Mutations in a 93-residue minibinder against a cyclase

The target is a cyclase from the Terrabacteria group.

Target sequence: MATMVIRHPVVDYGSWRAVYDEVAPLRDRHGCTAERVLRDADDPETVLVLHDFPTLDGARSFAADPGLKAAMQRAGVAGPPRIEFYAE

Starting binder sequence: DDEVSEDLRELIQAIRQLLREGRPPPDFEELKERFIRHARESGRDELAEFFWWIPQYIENLYEFLYRTDDPRKARRLRRYLRYYLEFLERLLQ

Structure prediction before any mutation:
């Protein structure tokens, strides 16, 4: 099991969340089995998202999908994402 | 790299104009596209990927800064633009 952690600011949380929900099929296509959206306690328009995958390969393929970059641009990401991969 | 450095100077000047005057220069989209192209052509793959993202973040910040009537949101968005200016200026050093 692997988890992709992605953290970035957004220009507007509501707008970002709408796009995030809309692109659930992209996550499903790469095998994402669970997700959790957290908001930074000091800046609630910075998000930390945990995505679980059965394999590290699925997590890496999701992160590399050009559709993710396009979705992040459309969603109003306001700064460079930190993307990290963890395995058990 | 002279082309990337010149593009960085122009981008920094455009962002400074936006922060001071509340409007971008009329050629901001062409400037963004040229910056991305030159960064990709520089052969610095890590820097090309990073520089692909910076104009996208500036565009997102600008679009929302232009639309918002909320002074708290405007202040937050200007703060991010300032961080990007400082970051870009450091890369020129």
């Amino acid at each position: 099991m692997a988890t992709m952690v992605i953290r970035h600011p957004v220009v507007d949380y509501g707008s970002w969340r709408a796009v995030y929900d809309e692109v659930a099929p992209l996550r499903d296509r790469h095998g994402c089995t669970a997700e959790r959206v957290l908001r930074d306690a000091d800046d609630p328009e910075t998000v930390l998202v945990l995505h679980d995958f059965p394999t590290l390969d699925g997590a890496r393929s999701f992160a590399a999908d050009p559709g993710l970059k396009a979705a992040m641009q459309r969603a109003g990401v306001a700064g460079p994402p930190r993307i990290e991969f963890y395995a058990e | 790299d002279d082309e990337v450095s010149e593009d960085l100077r122009e981008l920094i000047q455009a962002i400074r104009q936006l922060l001071r005057e509340g409007r971008p220069p009329p050629d901001f989209e062409e400037l963004k596209e040229r910056f991305i192209r030159h960064a990709r052509e520089s052969g610095r793959d890590e820097l090309a990927e990073f520089f692909w993202w910076i104009p996208q973040y500036i565009e997102n910040l600008y679009e929302f800064l232009y639309r918002t009537d909320d002074p708290r949101k405007a202040r937050r968005l200007r703060r991010y633009l300032r961080y990007y200016l400082e970051f870009l200026e450091r890369l020129l050093q």

All structures and effects on binding described here are computed, not measured.

In design 1, Glu59→Arg + Phe64→Glu appears to leave the modelled binder far better at binding the target. On helix 3, Glu64 keeps the phenylalanine's contact with target Val11 but sits near the like-charged target Asp12, while position 59 has no steady contact either way. Binder Trp53 gains packing against target Gln73 and Val77, though the contacts do not readily explain so large a gain. Both mutations are carried forward.

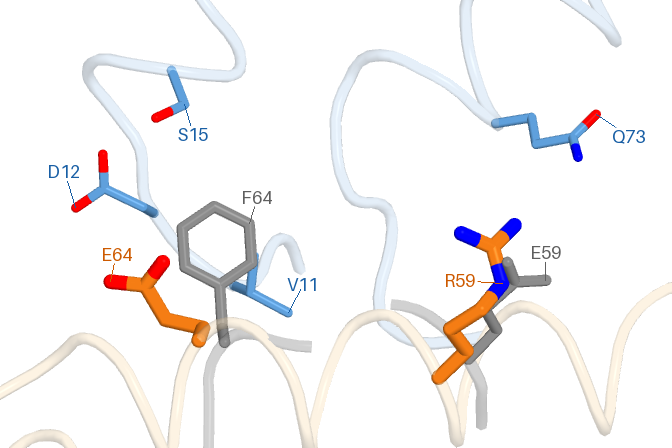
Phe64→Glu and Glu59→Arg with target Val11, Asp12, Ser15 and Gln73; old side chains are gray, new ones orange and target residues blue. The close-ups each come from a single predicted structure, whose polar contacts are dashed; the discussion ignores those that don't recur across predictions.

Carrying Glu10→Arg + Glu64→Lys + Ala74→Arg, design 2 forms a predicted interaction far weaker than that of the running best. Of the replaced residues, only Glu64 steadily touches the target. All three mutations add positive charge, but the variant cannot be placed reliably, so the cause is unclear.

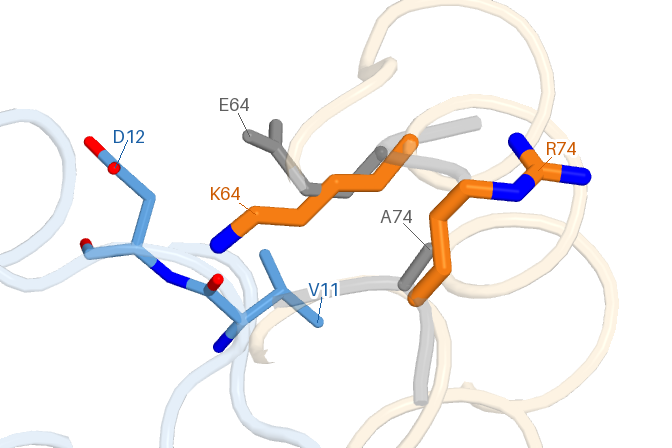
Glu64→Lys and Ala74→Arg, laid onto the earlier pose, with target Val11 and Asp12.

Given Glu49→Asp + Asn60→Gln, design 3 is expected to fall far short of the running best. On helix 3, Glu49 forms a salt bridge with target Lys69, and Asn60 hydrogen-bonds to the backbone of target Val77. Both mutations preserve chemistry but alter length, so reach may matter, although the new pose is uncertain.

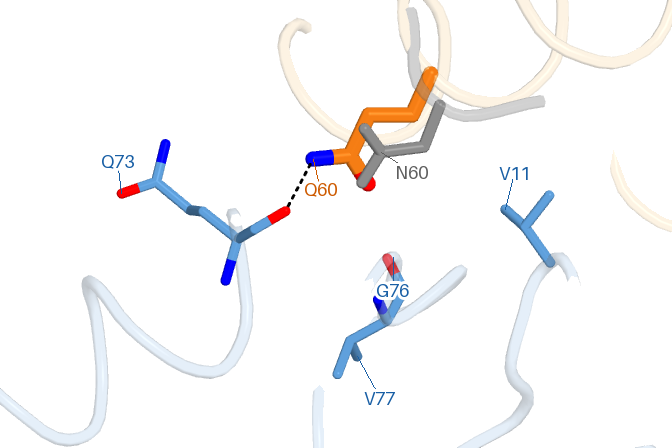
Asn60→Gln with target Gln73, Gly76 and Val77.

In design 4, Lys73→Ala + Tyr84→Phe reduces predicted binding relative to the running best. Helix 4 loses both the salt bridge from Lys73 to target Asp12 and the hydrogen bond from Tyr84 to the backbone of target Ala78. Phe84 rests against target Pro80, apparently too little to compensate.

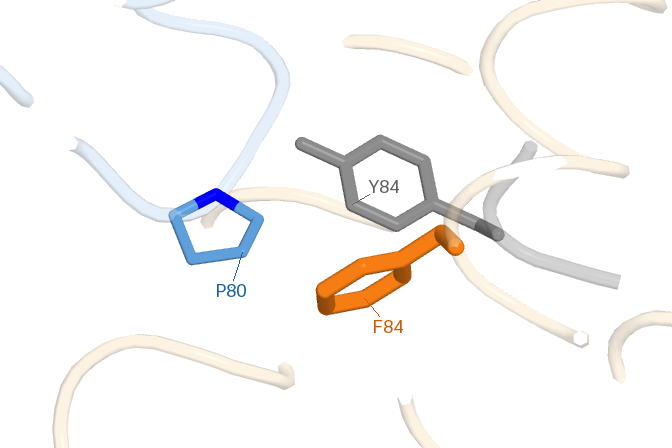
Tyr84→Phe with target Pro80, the old binder laid onto the new pose.

Design 5 evaluates Glu49→Met + Tyr57→Phe, and the result is a far looser predicted binder than the running best. Methionine lacks the charge that pairs with target Lys69, and phenylalanine lacks the hydroxyl with which Tyr57, on helix 3, can bond to the backbone of target Gly79. Either loss could matter, but no dependable pose emerges.

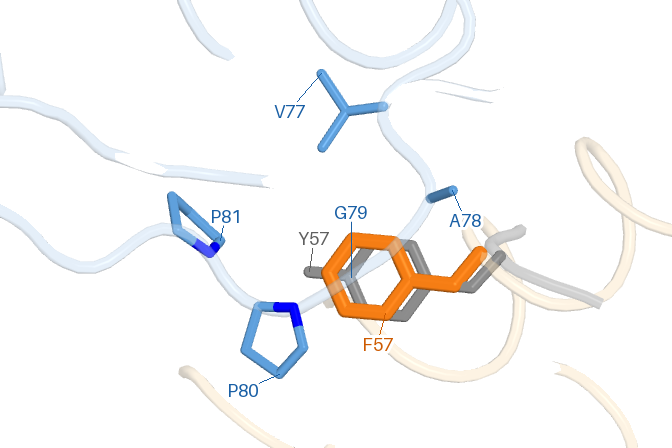
Tyr57→Phe with target Val77 through Pro81.

The change in design 6 is Trp52→Phe + Tyr84→Asn, and the computed hold on the target is tighter. Phe52, on helix 3, retains packing against target Lys69 and adds target Gln73. Asn84 preserves the backbone bond to target Ala78, suggesting that this position needs no ring. Binder Arg79 and Tyr80 gain contacts with target Asp43, while binder Arg76 loses backbone bonds. This becomes the running best.

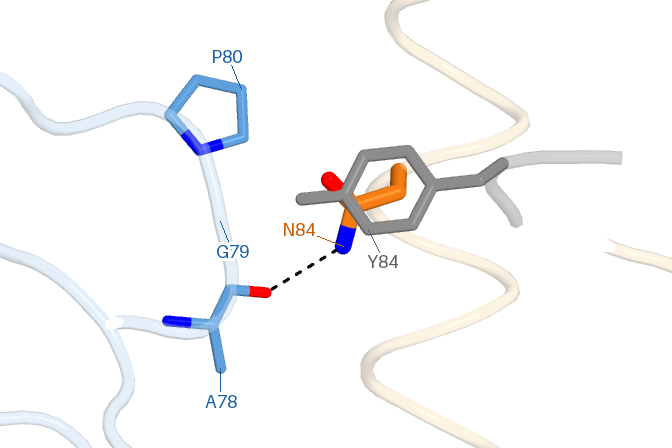
Tyr84→Asn with target Ala78, Gly79 and Pro80.

In design 7, Arg79→His + Phe87→Met appears to leave the modelled binder worse at binding. These helix 4 positions give up, respectively, a salt bridge with target Asp43 and packing against target Pro80. Neither the shorter, mostly neutral histidine nor the flexible methionine finds a lasting contact.

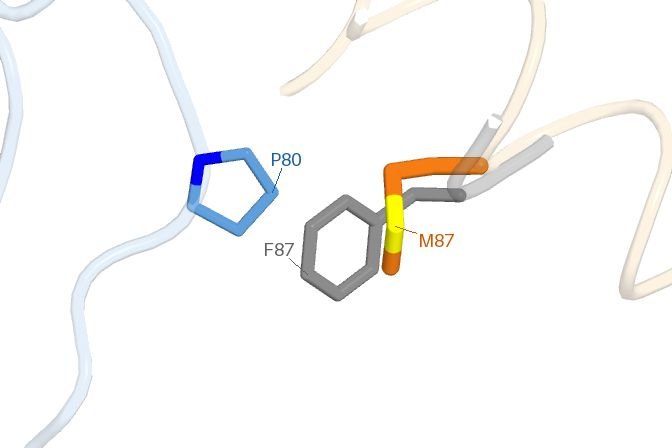
Phe87→Met with target Pro80.

Carrying Leu61→Ile + Tyr80→Leu, design 8 forms a stronger predicted interaction than the running best. Ile61, on helix 3, stays against target Ala78 but leaves target Val11. Leu80, on helix 4, still covers target Pro9 but sheds the tyrosine's hydrogen bonds to target Asp43 and Thr46. The smaller residue may let its neighbours settle, since binder Lys73 and Arg76 gain backbone bonds to target Val11 and Val10, respectively. Both mutations are kept.

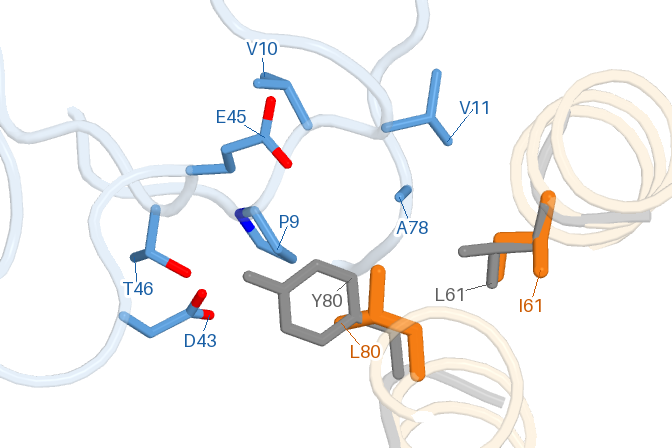
Tyr80→Leu and Leu61→Ile with target Pro9, Val11, Asp43, Thr46 and Ala78.

Given Asn60→Val + Ile61→Phe + Lys73→Asn, design 9 is expected to bind far less well than the running best. Valine cannot make the asparagine's bond to target Val77, and neutral Asn73 loses the salt bridges to target Asp12 and Glu45. Phe61 still meets target Ala78, so the polar losses are the more apparent explanation.

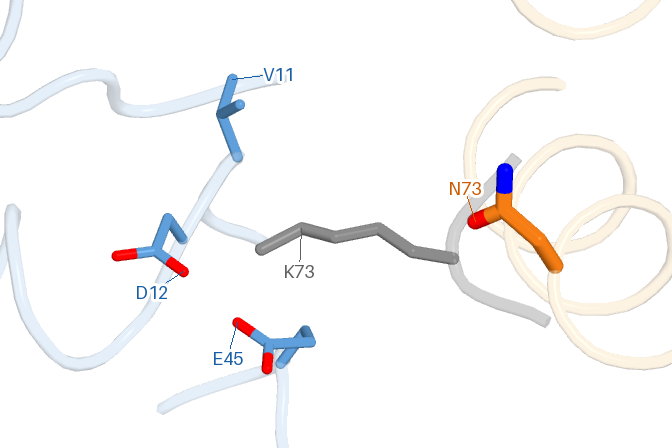
Lys73→Asn with target Val11, Asp12 and Glu45.

What Glu49→Thr + Arg76→Met + Tyr83→Leu does to predicted binding in design 10 is reduce it. Thr49 loses the pairing with target Lys69. On helix 4, Met76 still touches target Glu45 but lacks the arginine's backbone bonds and its salt bridges to target Asp43 and Glu45. Leu83 gives up only glancing contacts.

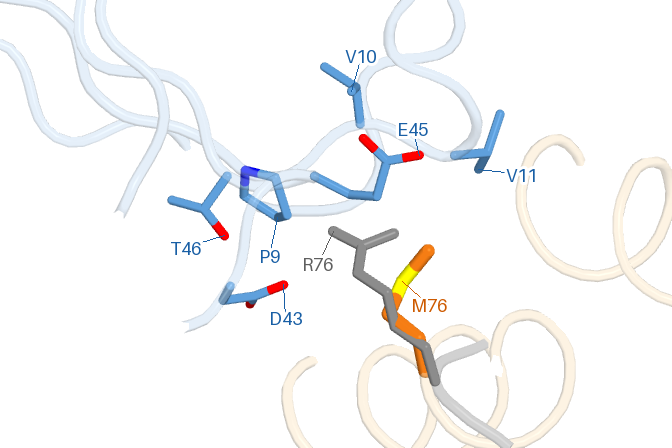
Arg76→Met with target Val10, Asp43 and Glu45.

Design 11 evaluates Glu49→Arg + Phe52→Met and is modelled as a far looser binder than the running best. Arg49 reverses the charge that complements target Lys69, and Met52 does not reproduce the ring's packing against target Lys69 and Gln73. Neighbouring binder Trp53 also loses target Met72 and Val77.

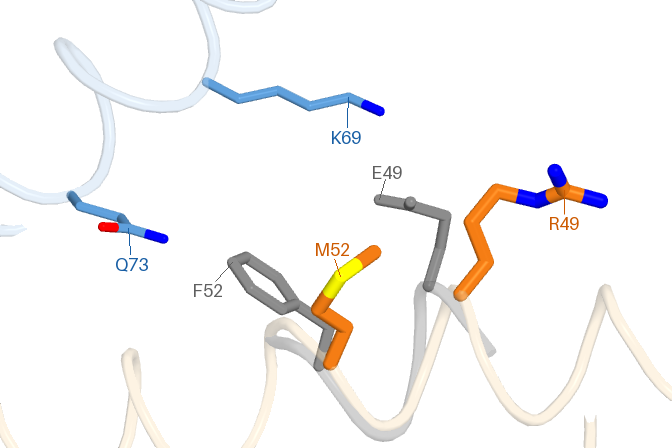
Phe52→Met and Glu49→Arg with target Lys69 and Gln73.

The change in design 12 is Tyr57→His + Asn84→Ile, and the predicted hold is looser. The smaller His57 still lies along target Val77 to Gly79 but no longer reaches target Pro80. Ile84 only grazes target Ala78 and, like Phe84 earlier, has no side-chain donor for its backbone.

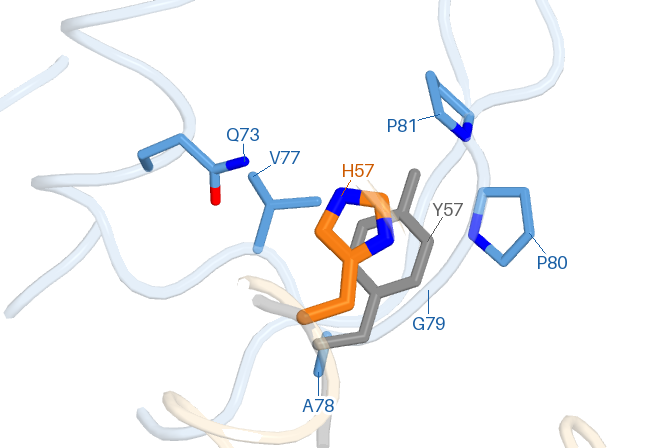
Tyr57→His with target Gln73 and Val77 through Pro81.

In design 13, Gln13→Arg + Trp53→Met appears to leave the modelled binder worse at binding. Position 13, on helix 1, has no steady contact before or after. Trp53, on helix 3, spans target Lys69, Met72, Gln73 and Val77, whereas methionine reaches only the lysine, so losing the broad ring is the likelier cause.

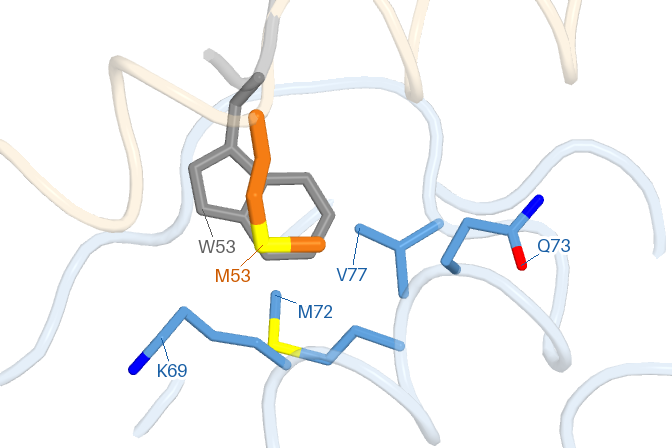
Trp53→Met with target Lys69, Met72, Gln73 and Val77.

Carrying Arg76→Phe + Phe87→Trp, design 14 forms a far weaker computed interaction than the running best. Phe76 lies against target Asp43 and Glu45 but offers these acids neither charge nor hydrogen bonds. Trp87 keeps the contact with target Pro80, which points toward the lost arginine, although the larger ring may also carry a cost.

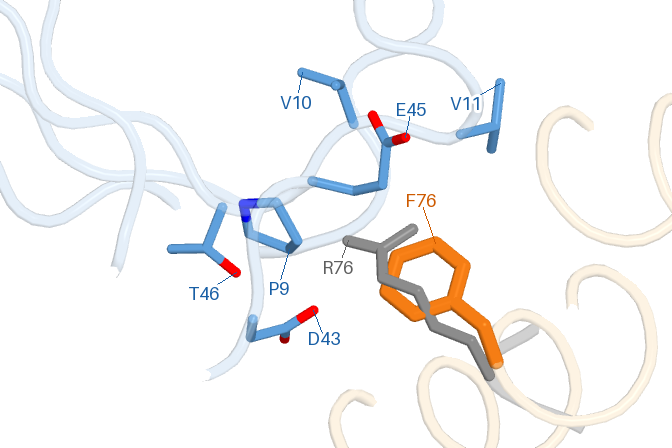
Arg76→Phe with target Val10, Asp43 and Glu45.

Given Ser5→Glu + Phe51→Gly + Gln56→Val, design 15 is expected to surpass the running best in binding. On helix 3, Val56 packs against target Gln73, which the glutamine only brushes, while positions 5 and 51 remain without steady contacts. Binder Ile54 gains contact with target Pro80, and binder Asn60 regains a backbone bond to target Gln73, suggesting a better seated helix. All three mutations are carried forward.

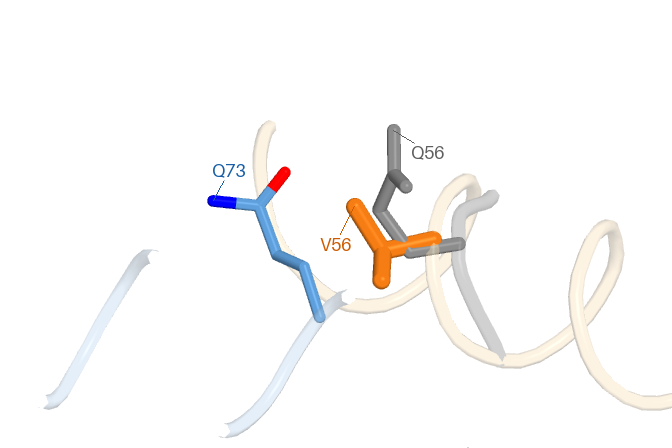
Gln56→Val with target Gln73.

In design 16, Lys73→Glu + Phe87→Leu reduces predicted binding relative to the running best. The salt bridge to target Asp12 gives way to a negative charge near target Glu45, which is probably repulsive. Leu87 maintains contact with target Pro80.

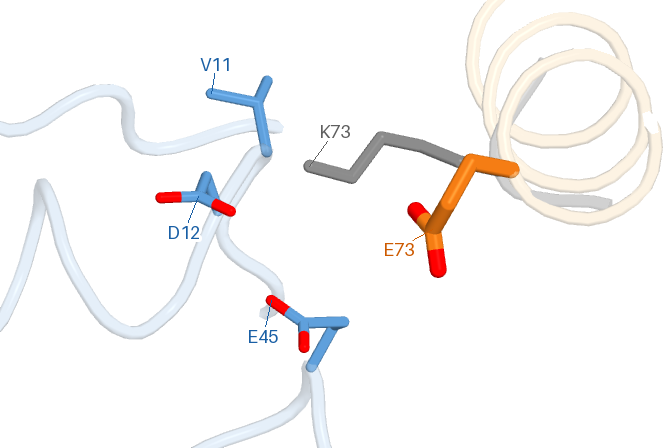
Lys73→Glu with target Val11, Asp12 and Glu45.

Design 17 evaluates Trp53→Met + Asn84→His and yields a far looser predicted binder than the running best. Met53 retains only target Gln73, again shrinking the tryptophan's footprint. His84 keeps the backbone bond to target Ala78, but binder Ile54 and Phe87 both lose target Pro80, and either mutation could contribute.

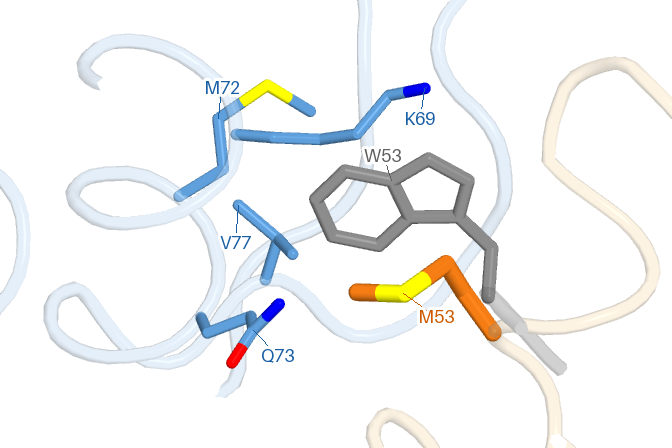
Trp53→Met with target Lys69, Met72, Gln73 and Val77.

The change in design 18 is Tyr57→Phe + Arg76→Tyr, and the computed hold is looser. Phe57 preserves the packing along target Val77 to Pro80. Tyr76 still bonds to the backbone of target Val10, but loses the salt bridge to target Asp43 and the backbone bond to target Glu45, again suggesting that neutral residues suit this acidic patch poorly.

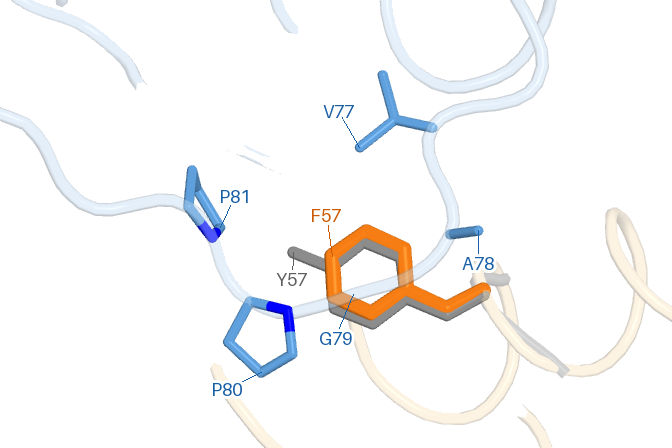
Tyr57→Phe with target Val77 through Pro81.

Design 15 is the best overall and is predicted to bind far better than the start, with a confidently modelled interface. It carries Ser5→Glu + Phe51→Gly + Trp52→Phe + Gln56→Val + Glu59→Arg + Leu61→Ile + Phe64→Glu + Tyr80→Leu + Tyr84→Asn.

Final binder sequence: DDEVEEDLRELIQAIRQLLREGRPPPDFEELKERFIRHARESGRDELAEFGFWIPVYIRNIYEELYRTDDPRKARRLRRLLRYNLEFLERLLQ

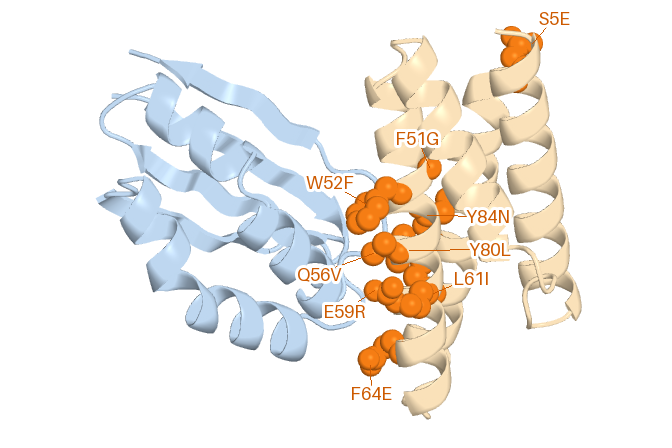
The final complex, with the target pale blue, the binder pale orange and side chains that differ from the start as orange spheres.

Because the mutations come in groups, preferences at single positions are inferences. On binder helix 3, the predictions favor Glu49 opposite target Lys69, aromatic Phe52, Trp53 and Tyr57 across the target surface from Lys69 to Pro80, and Asn60 for bonding to the target backbone. On helix 4, they favor positive Lys73 and Arg76 against target Asp12, Asp43 and Glu45, a small donor such as Asn84 for target Ala78, and Phe87 against target Pro80. Compact aliphatic residues at binder positions 56, 61 and 80 accompany predicted gains, as does Arg59 together with Glu64. The predictions disfavor designs that remove or reverse the charges at binder positions 49, 73 and 76, shrink Trp53, or strip the hydrogen-bonding groups from positions 60 and 84.